# Redesigning a minibinder for a DUF5655 protein

The target was a DUF5655 domain-containing protein from Bacteroidota.

Target sequence: MQTCPKCERELRNPNQWHNCVKVNIGDLFKNKAEELEFIFDRLLAEIIDWENIVVGATKNCVVFVHHKTFLIVRPMKTQLDIKFYSEREQNDFPIIKSLVLNTKHENHIRISSLDELTTEIYGLIKQSYQMS

Starting binder sequence: MEEAIRELLAAQEEARRTGKMLIIEVEVEGRSLIVTVPPDARVSPEELERYLREALAEPGEGVVDLPPRN

Predicted starting complex, target first:
């Protein structure tokens, strides 16, 4: 086993083909409003101990998985975009957008401060986690 | 499409080898799709194409959660 020096993924051979993309969660918050990473850290601290959670990052967002993806967090310039799922349409505040997918709804919340991260938002995320 | 399938086949090998889920983005027909690859996923190239095409047909983020081995 050898660690790729570029992306830090573990490889059997140093020249083995792989999707060589290094993504650090902190990098997603570079050049964006400082409070966004604090909001994310608070959110992560609440969720990380839920049963059977996997967290990963793409170049644009952080993805949370419990059997299936249940939460996607995307840092924008001044807002944190929070996407989660539900079995029924949810259009009430704090949800700003809801998309109909084949078997579920994709709901969007956008917040810019720790004060906006409420117990209601945690409840909506828990609902998505429980249906995953 | 062919490149995304090649990437996902390699991702399945890596997830299996490391015992850890892999979360990656693939580009298909100009769209970025998020794919979650459980460590025991054994999805054929034909099934990968079907999953990717189903995701392309939906609005929203474009997420494909590959099934684990039964």
């Amino acid at each position: 086993m050898q660690t790729c020096p570029k992306c830090e993924r573990e490889l059997r051979n140093p020249n083995q083909w792989h999707n060589c993309v290094k993504v650090n969660i902190g990098d997603l918050f570079k050049n964006k409003a400082e409070e966004l990473e604090f909001i994310f850290d608070r959110l992560l601290a609440e969720i990380i101990d839920w049963e059977n959670i996997v967290v990963g990052a793409t170049k644009n967002c952080v993805v949370f998985v419990h059997h299936k993806t249940f939460l996607i967090v995307r840092p924008m310039k001044t807002q944190l975009d929070i996407k989660f799922y539900s079995e029924r349409e949810q259009n009430d505040f704090p949800i700003i957008k809801s998309l109909v997918l084949n078997t579920k709804h994709e709901n969007h919340i956008r917040i810019s401060s720790l004060d906006e991260l409420t117990t209601e938002i945690y409840g909506l995320i828990k609902q998505s986690y429980q249906m995953s | 499409m062919e490149e995304a399938i090649r990437e996902l086949l390699a991702a399945q090998e890596e997830a299996r080898r490391t015992g850890k889920m892999l979360i990656i983005e693939v580009e298909v027909e100009g769209r970025s799709l998020i794919v979650t690859v459980p460590p025991d996923a054994r999805v054929s190239p034909e099934e990968l194409e079907r999953y990717l095409r189903e995701a392309l047909a939906e609005p929203g983020e474009g997420v494909v959660d590959l099934p684990p081995r039964n």

Nothing was measured in a lab: every structure and every effect described here came from a prediction model.

## Thr18 to Asn

The binder bearing Thr18 to Asn was predicted to engage the target about as tightly as the starting design. Thr18, in the binder's first helix, only grazed the target's Glu10, and Asn made no lasting contact, so there was probably little to lose.

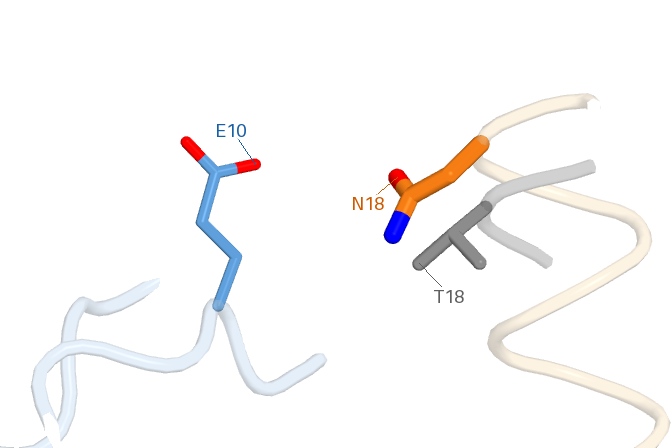
Binder Thr18 to Asn beside target Glu10, with the old side chain in gray, the new one in orange and the target in blue. Only one of the repeated predictions is pictured each time, with dashes for its possible hydrogen bonds; the text counts only contacts that most of the models share.

## Arg17 to Ala

With Arg17 to Ala, predicted binding was essentially unaffected. This helix arginine had rested against the target's Met1 and hydrogen-bonded to its Glu10 backbone. Ala kept only the Met1 contact, suggesting that the bond was dispensable.

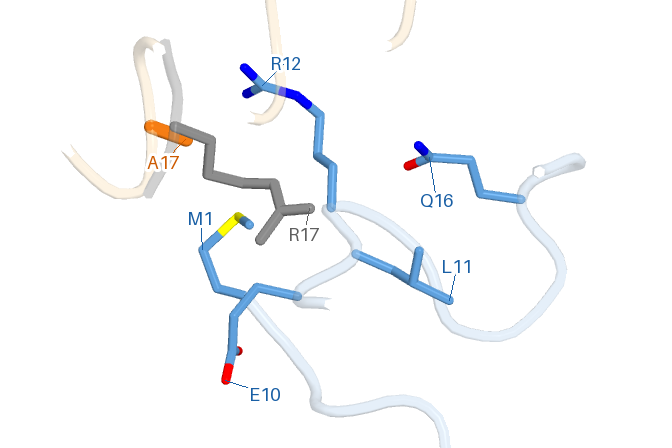
Binder Arg17 to Ala near target Met1, Glu10 and Arg12.

## Arg17 to Asn

Arg17 to Asn seemed to leave predicted affinity intact. Like Ala, Asn touched the target's Met1 without bonding to Glu10. Neither length nor positive charge appeared necessary here.

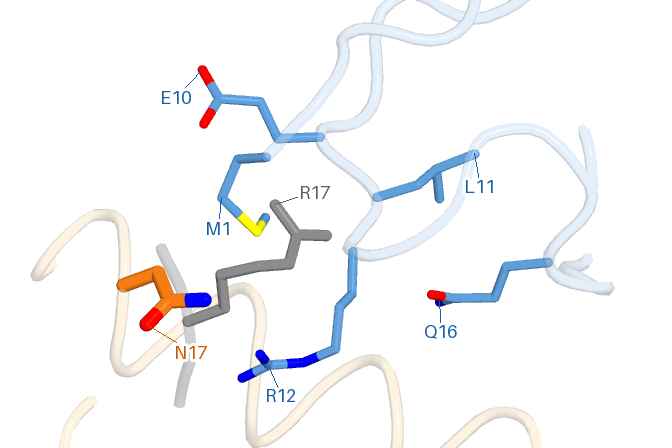
Binder Arg17 to Asn near target Met1, Glu10 and Arg12.

## Glu14 to Asp

With Glu14 to Asp, the modelled binder appeared to bind about as tightly. The shorter acid in the first helix no longer lay against the target's Arg9 but kept the salt bridge to it. The starting design remained the running best.

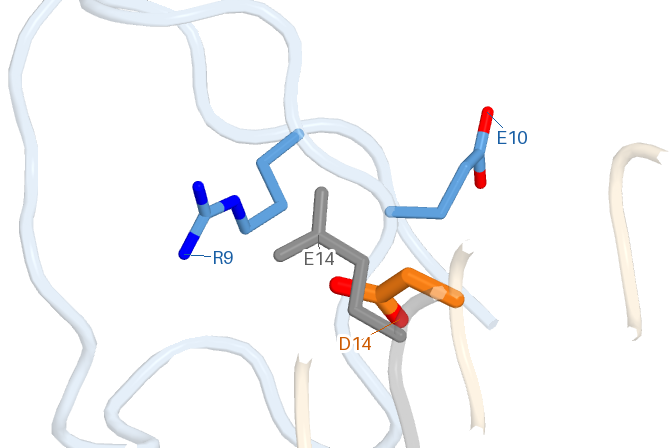
Binder Glu14 to Asp beside target Arg9 and Glu10.

## Glu25 to Asp

Predicted binding after Glu25 to Asp was better than that of the running best. In the binder's first strand, Glu25 had simply leaned on the target's Thr58. Asp kept that contact and hydrogen-bonded to the backbone of the target's Lys59, while its own backbone bonded to the target's Asn19. The binder's Glu14 and Ile34 also gained contacts, with the target's Glu10 and Thr58 respectively.

Losing one methylene plausibly put the carboxylate at the right distance from this target loop and let the binder settle closer. Asp25 was carried forward in the new running best.

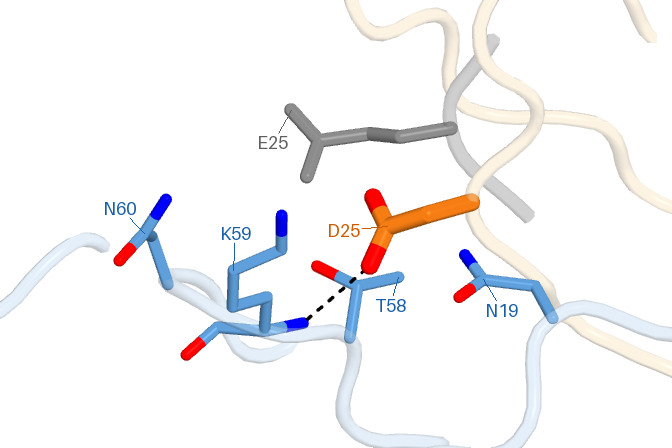
Binder Glu25 to Asp near target Asn19, Thr58 and Lys59.

## Glu27 to Tyr

The Glu27 to Tyr variant was judged roughly equivalent to the running best in predicted binding. This first-strand position gave up a salt bridge with the target's Lys59, and Tyr found no stable partner. The binder's Thr18 also lost touch with the target's Glu10. The ion pair apparently added little, and Glu27 stayed.

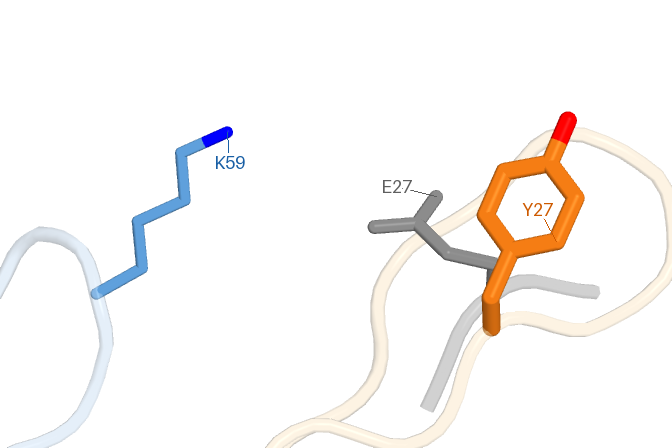
Binder Glu27 to Tyr beside target Lys59.

## Asp25 to His

The binder bearing Asp25 to His was predicted to engage the target far less tightly than the running best. His kept the backbone bond to the target's Asn19, touched Thr58 and Lys59, and hydrogen-bonded to Thr58. However, the bond to the Lys59 backbone disappeared, as did packing by the binder's Glu14 on target Arg9 and by Ile34 on target Thr58. A bulkier, largely neutral ring seemed a poor substitute for a compact acid, despite its new contacts.

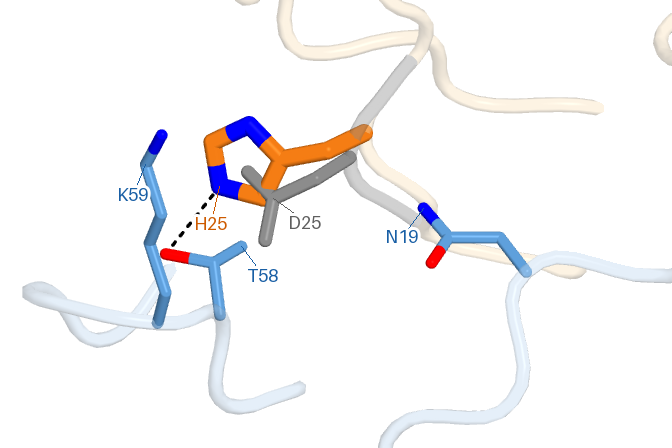
Binder Asp25 to His near target Asn19, Thr58 and Lys59.

## Glu3 to Tyr

For Glu3 to Tyr, computed binding was about the same. Near the start of the first helix, both side chains lay against the target's Trp17 and hydrogen-bonded to it. The binder's Glu7 lost a bond to the target's Asn19 backbone, and the aromatic ring brought no net gain.

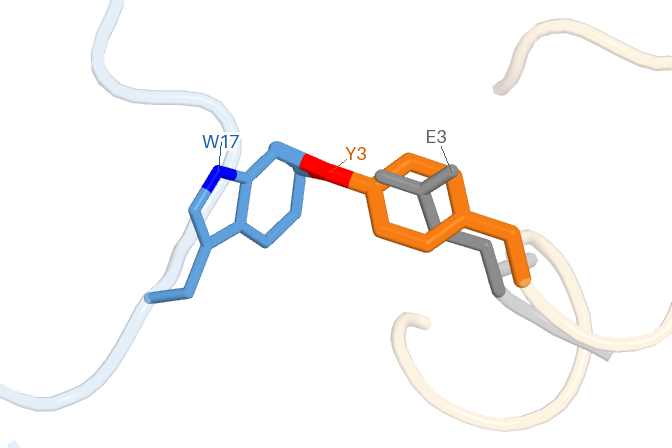
Binder Glu3 to Tyr beside target Trp17.

## Glu3 to Met

Glu3 to Met seemed to preserve predicted affinity. Met still touched the target's Trp17 but dropped the hydrogen bond. With acidic, aromatic and aliphatic side chains faring alike, the position looked permissive, and Glu3 stayed.

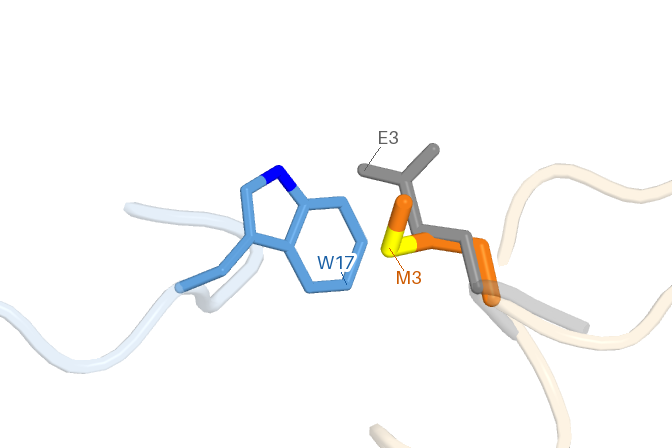
Binder Glu3 to Met beside target Trp17.

## Asp25 to Lys

With Asp25 to Lys, the modelled binder appeared to bind much less tightly. Contacts with the target's Asn19 and Thr58 survived, but the bond to its Lys59 backbone did not. Elsewhere, the binder's Glu14 stopped packing on target Glu10, and Glu61 lost target Ile72 and Glu106.

Lysine cannot accept a hydrogen bond through its side chain, and it may have been repelled by the target's Lys59. Together, Glu, His and Lys suggested that this position needed both the short reach and the negative charge of Asp.

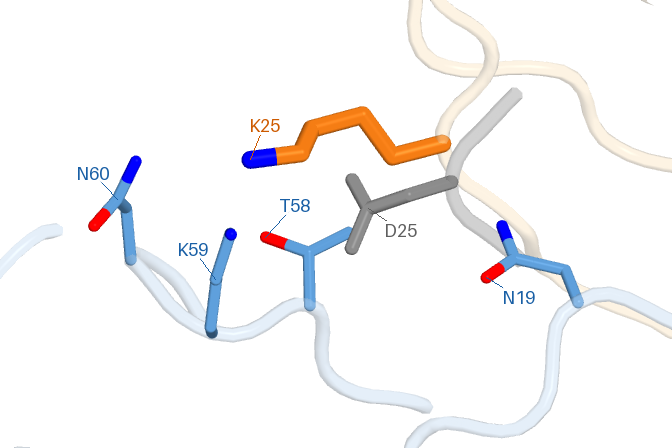
Binder Asp25 to Lys near target Asn19, Thr58 and Lys59.

## Ile23 to Trp

Predicted binding after Ile23 to Trp was far worse than that of the running best. Ile23, in the first strand, had nestled against the target's Val63. With Trp, the model could not place the binder reliably, so its new contacts were unknown. The large indole may simply not have fitted against this valine-rich surface.

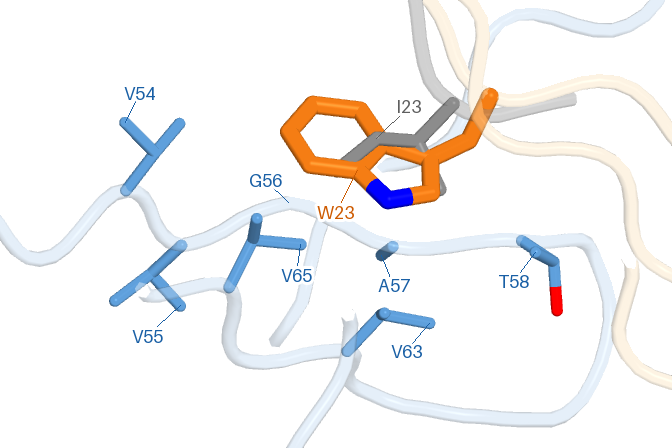
Binder Ile23 to Trp near target Val54, Val63 and Val65.

## Asp65 to Glu

The Asp65 to Glu variant was judged worse than the running best in predicted binding. In the binder's third strand, both acids lay against the target's Lys68 and Thr69 and hydrogen-bonded to the side chain and backbone of Thr69, so local contacts did not explain the drop.

The losses came in the binder's first helix, where Glu7, Glu13 and Thr18 gave up contacts with the target's Asn19, Arg12 and Glu10 respectively. Accommodating the longer acid may have shifted the whole binder.

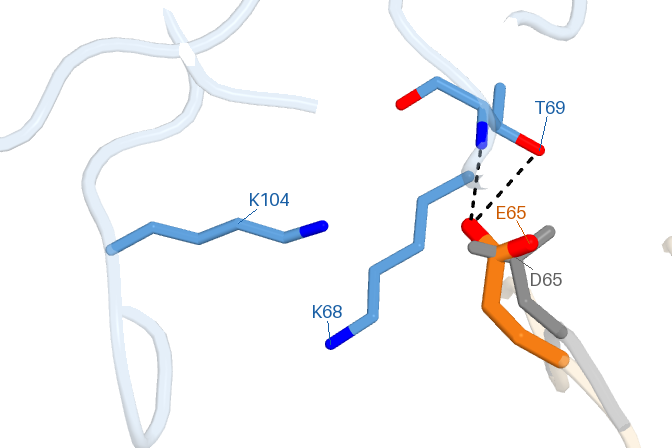
Binder Asp65 to Glu near target Lys68 and Thr69.

## Asp65 to Tyr

The binder bearing Asp65 to Tyr was expected to engage the target far less tightly than the running best. No trustworthy bound arrangement emerged. Tyr removed the carboxylate that had bonded to the target's Thr69 and added considerable bulk. Alongside the Glu variant, this suggested a site suited to a short acid, and Asp65 stayed.

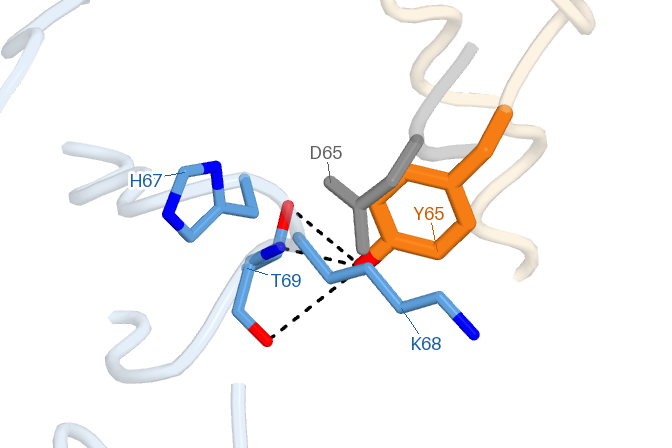
Binder Asp65 to Tyr near target His67, Lys68 and Thr69.

## Glu61 to Tyr

With Glu61 to Tyr, predicted binding suffered. From a binder loop, Glu61 had touched the target's Ile72, formed a salt bridge with Lys83 and bonded through its backbone to Glu106. Tyr traded all of these for packing against the target's Cys61 and Arg74.

The binder's neighboring Glu58 lost its bond to target Asn102, and Pro59 came off target Leu101. New contacts from the binder's Arg17 and Ile34 did not compensate. The ring probably pulled the loop out of position.

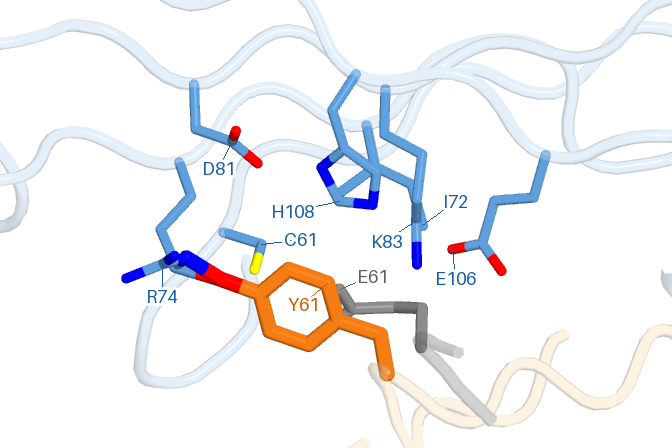
Binder Glu61 to Tyr near target Cys61, Ile72, Arg74, Lys83 and Glu106.

## Glu61 to Gln

Glu61 to Gln seemed to enhance predicted affinity. Gln preserved the contact with the target's Ile72 and the backbone bond to Glu106, while the salt bridge to Lys83 became a hydrogen bond. The binder's Ile34 also reached target Ile72.

Unlike Tyr, Gln kept the shape of Glu. A neutral amide may have been more comfortable beside the target's hydrophobic Ile72 and acidic Glu106. Gln61 joined Asp25 in the running best.

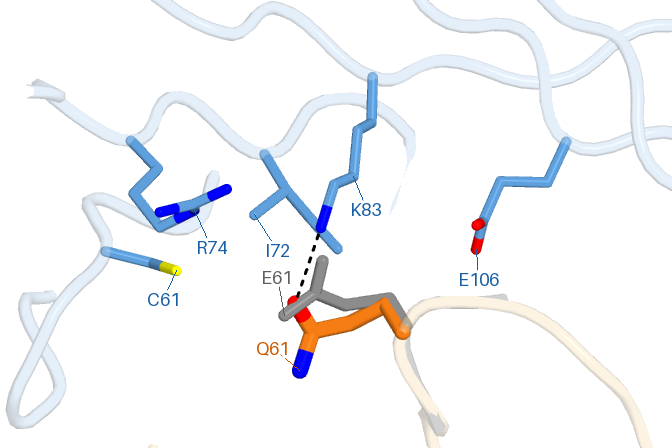
Binder Glu61 to Gln near target Ile72, Lys83 and Glu106.

## Glu14 to Asp, alongside Asp25 and Gln61

With Glu14 to Asp in this background, the modelled binder appeared to bind just about as tightly. Asp lost the packing and backbone bond that Glu14 made with the target's Glu10, but again held the salt bridge to Arg9. Either acid seemed adequate, and Glu14 stayed.

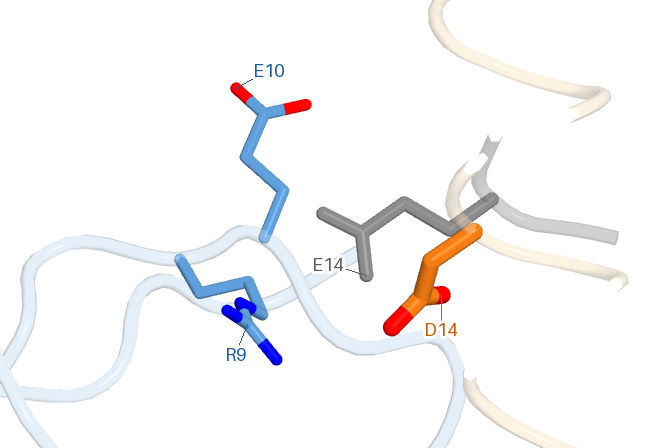
Binder Glu14 to Asp beside target Arg9 and Glu10.

## Glu58 to Met

Predicted binding after Glu58 to Met was on par with that of the running best. This loop glutamate had rested on the target's Leu101 and hydrogen-bonded to the Asn102 backbone. Met lay against both residues instead, perhaps offsetting the lost bond with packing. The mutation was not kept.

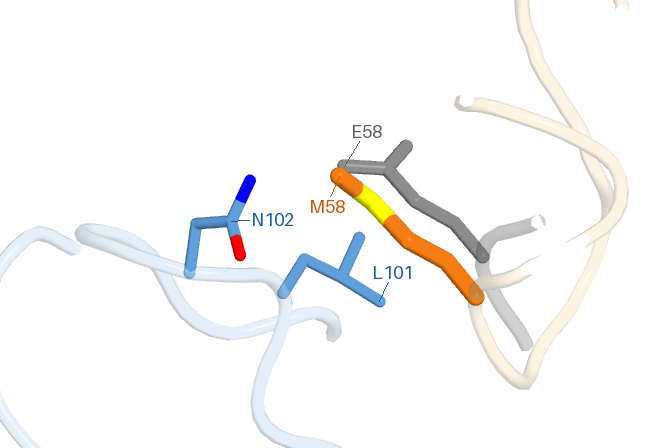
Binder Glu58 to Met beside target Leu101 and Asn102.

## The final design

The best design overall carried two mutations, Glu25 to Asp and Glu61 to Gln. Its predicted binding was far better than that of the starting design, and its interface was modelled with confidence.

Final binder sequence: MEEAIRELLAAQEEARRTGKMLIIDVEVEGRSLIVTVPPDARVSPEELERYLREALAEPGQGVVDLPPRN

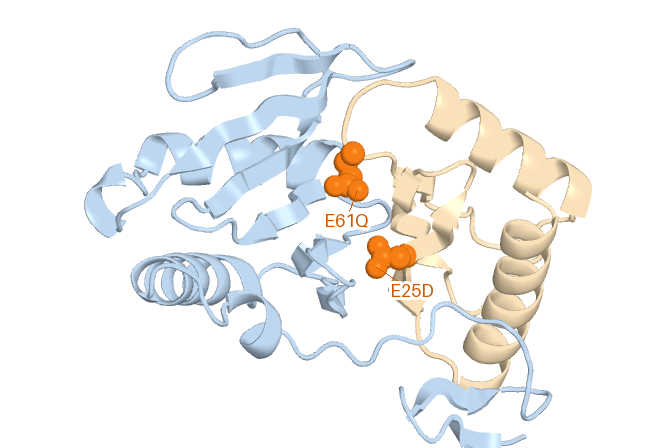
The final complex, with the target in pale blue, the binder in pale orange and the Asp25 and Gln61 side chains as orange spheres.

## What this target wants from a binder

The predictions favored a hydrophobic center flanked by closely fitted polar groups. In that center, the binder's Met21, Ile23 and Ile34 covered the target's Val54, Val63, Val65 and Ile72. Only position 23 was varied, and there Ile was strongly preferred to Trp.

Around it, the predictions favored Asp at binder position 25, bonding to the target's Lys59 backbone, and Asp at 65, bonding to the target's Thr69. At binder position 61 they favored neutral Gln, between the target's Ile72, Lys83 and Glu106.

Binder positions 3, 17, 18, 27 and 58 tolerated the substitutions tried, and position 14 accepted either acid opposite the target's Arg9. The changes predicted to be worth avoiding were large rings at 23, 25, 61 and 65, a lysine at 25, and even one extra methylene on either key aspartate.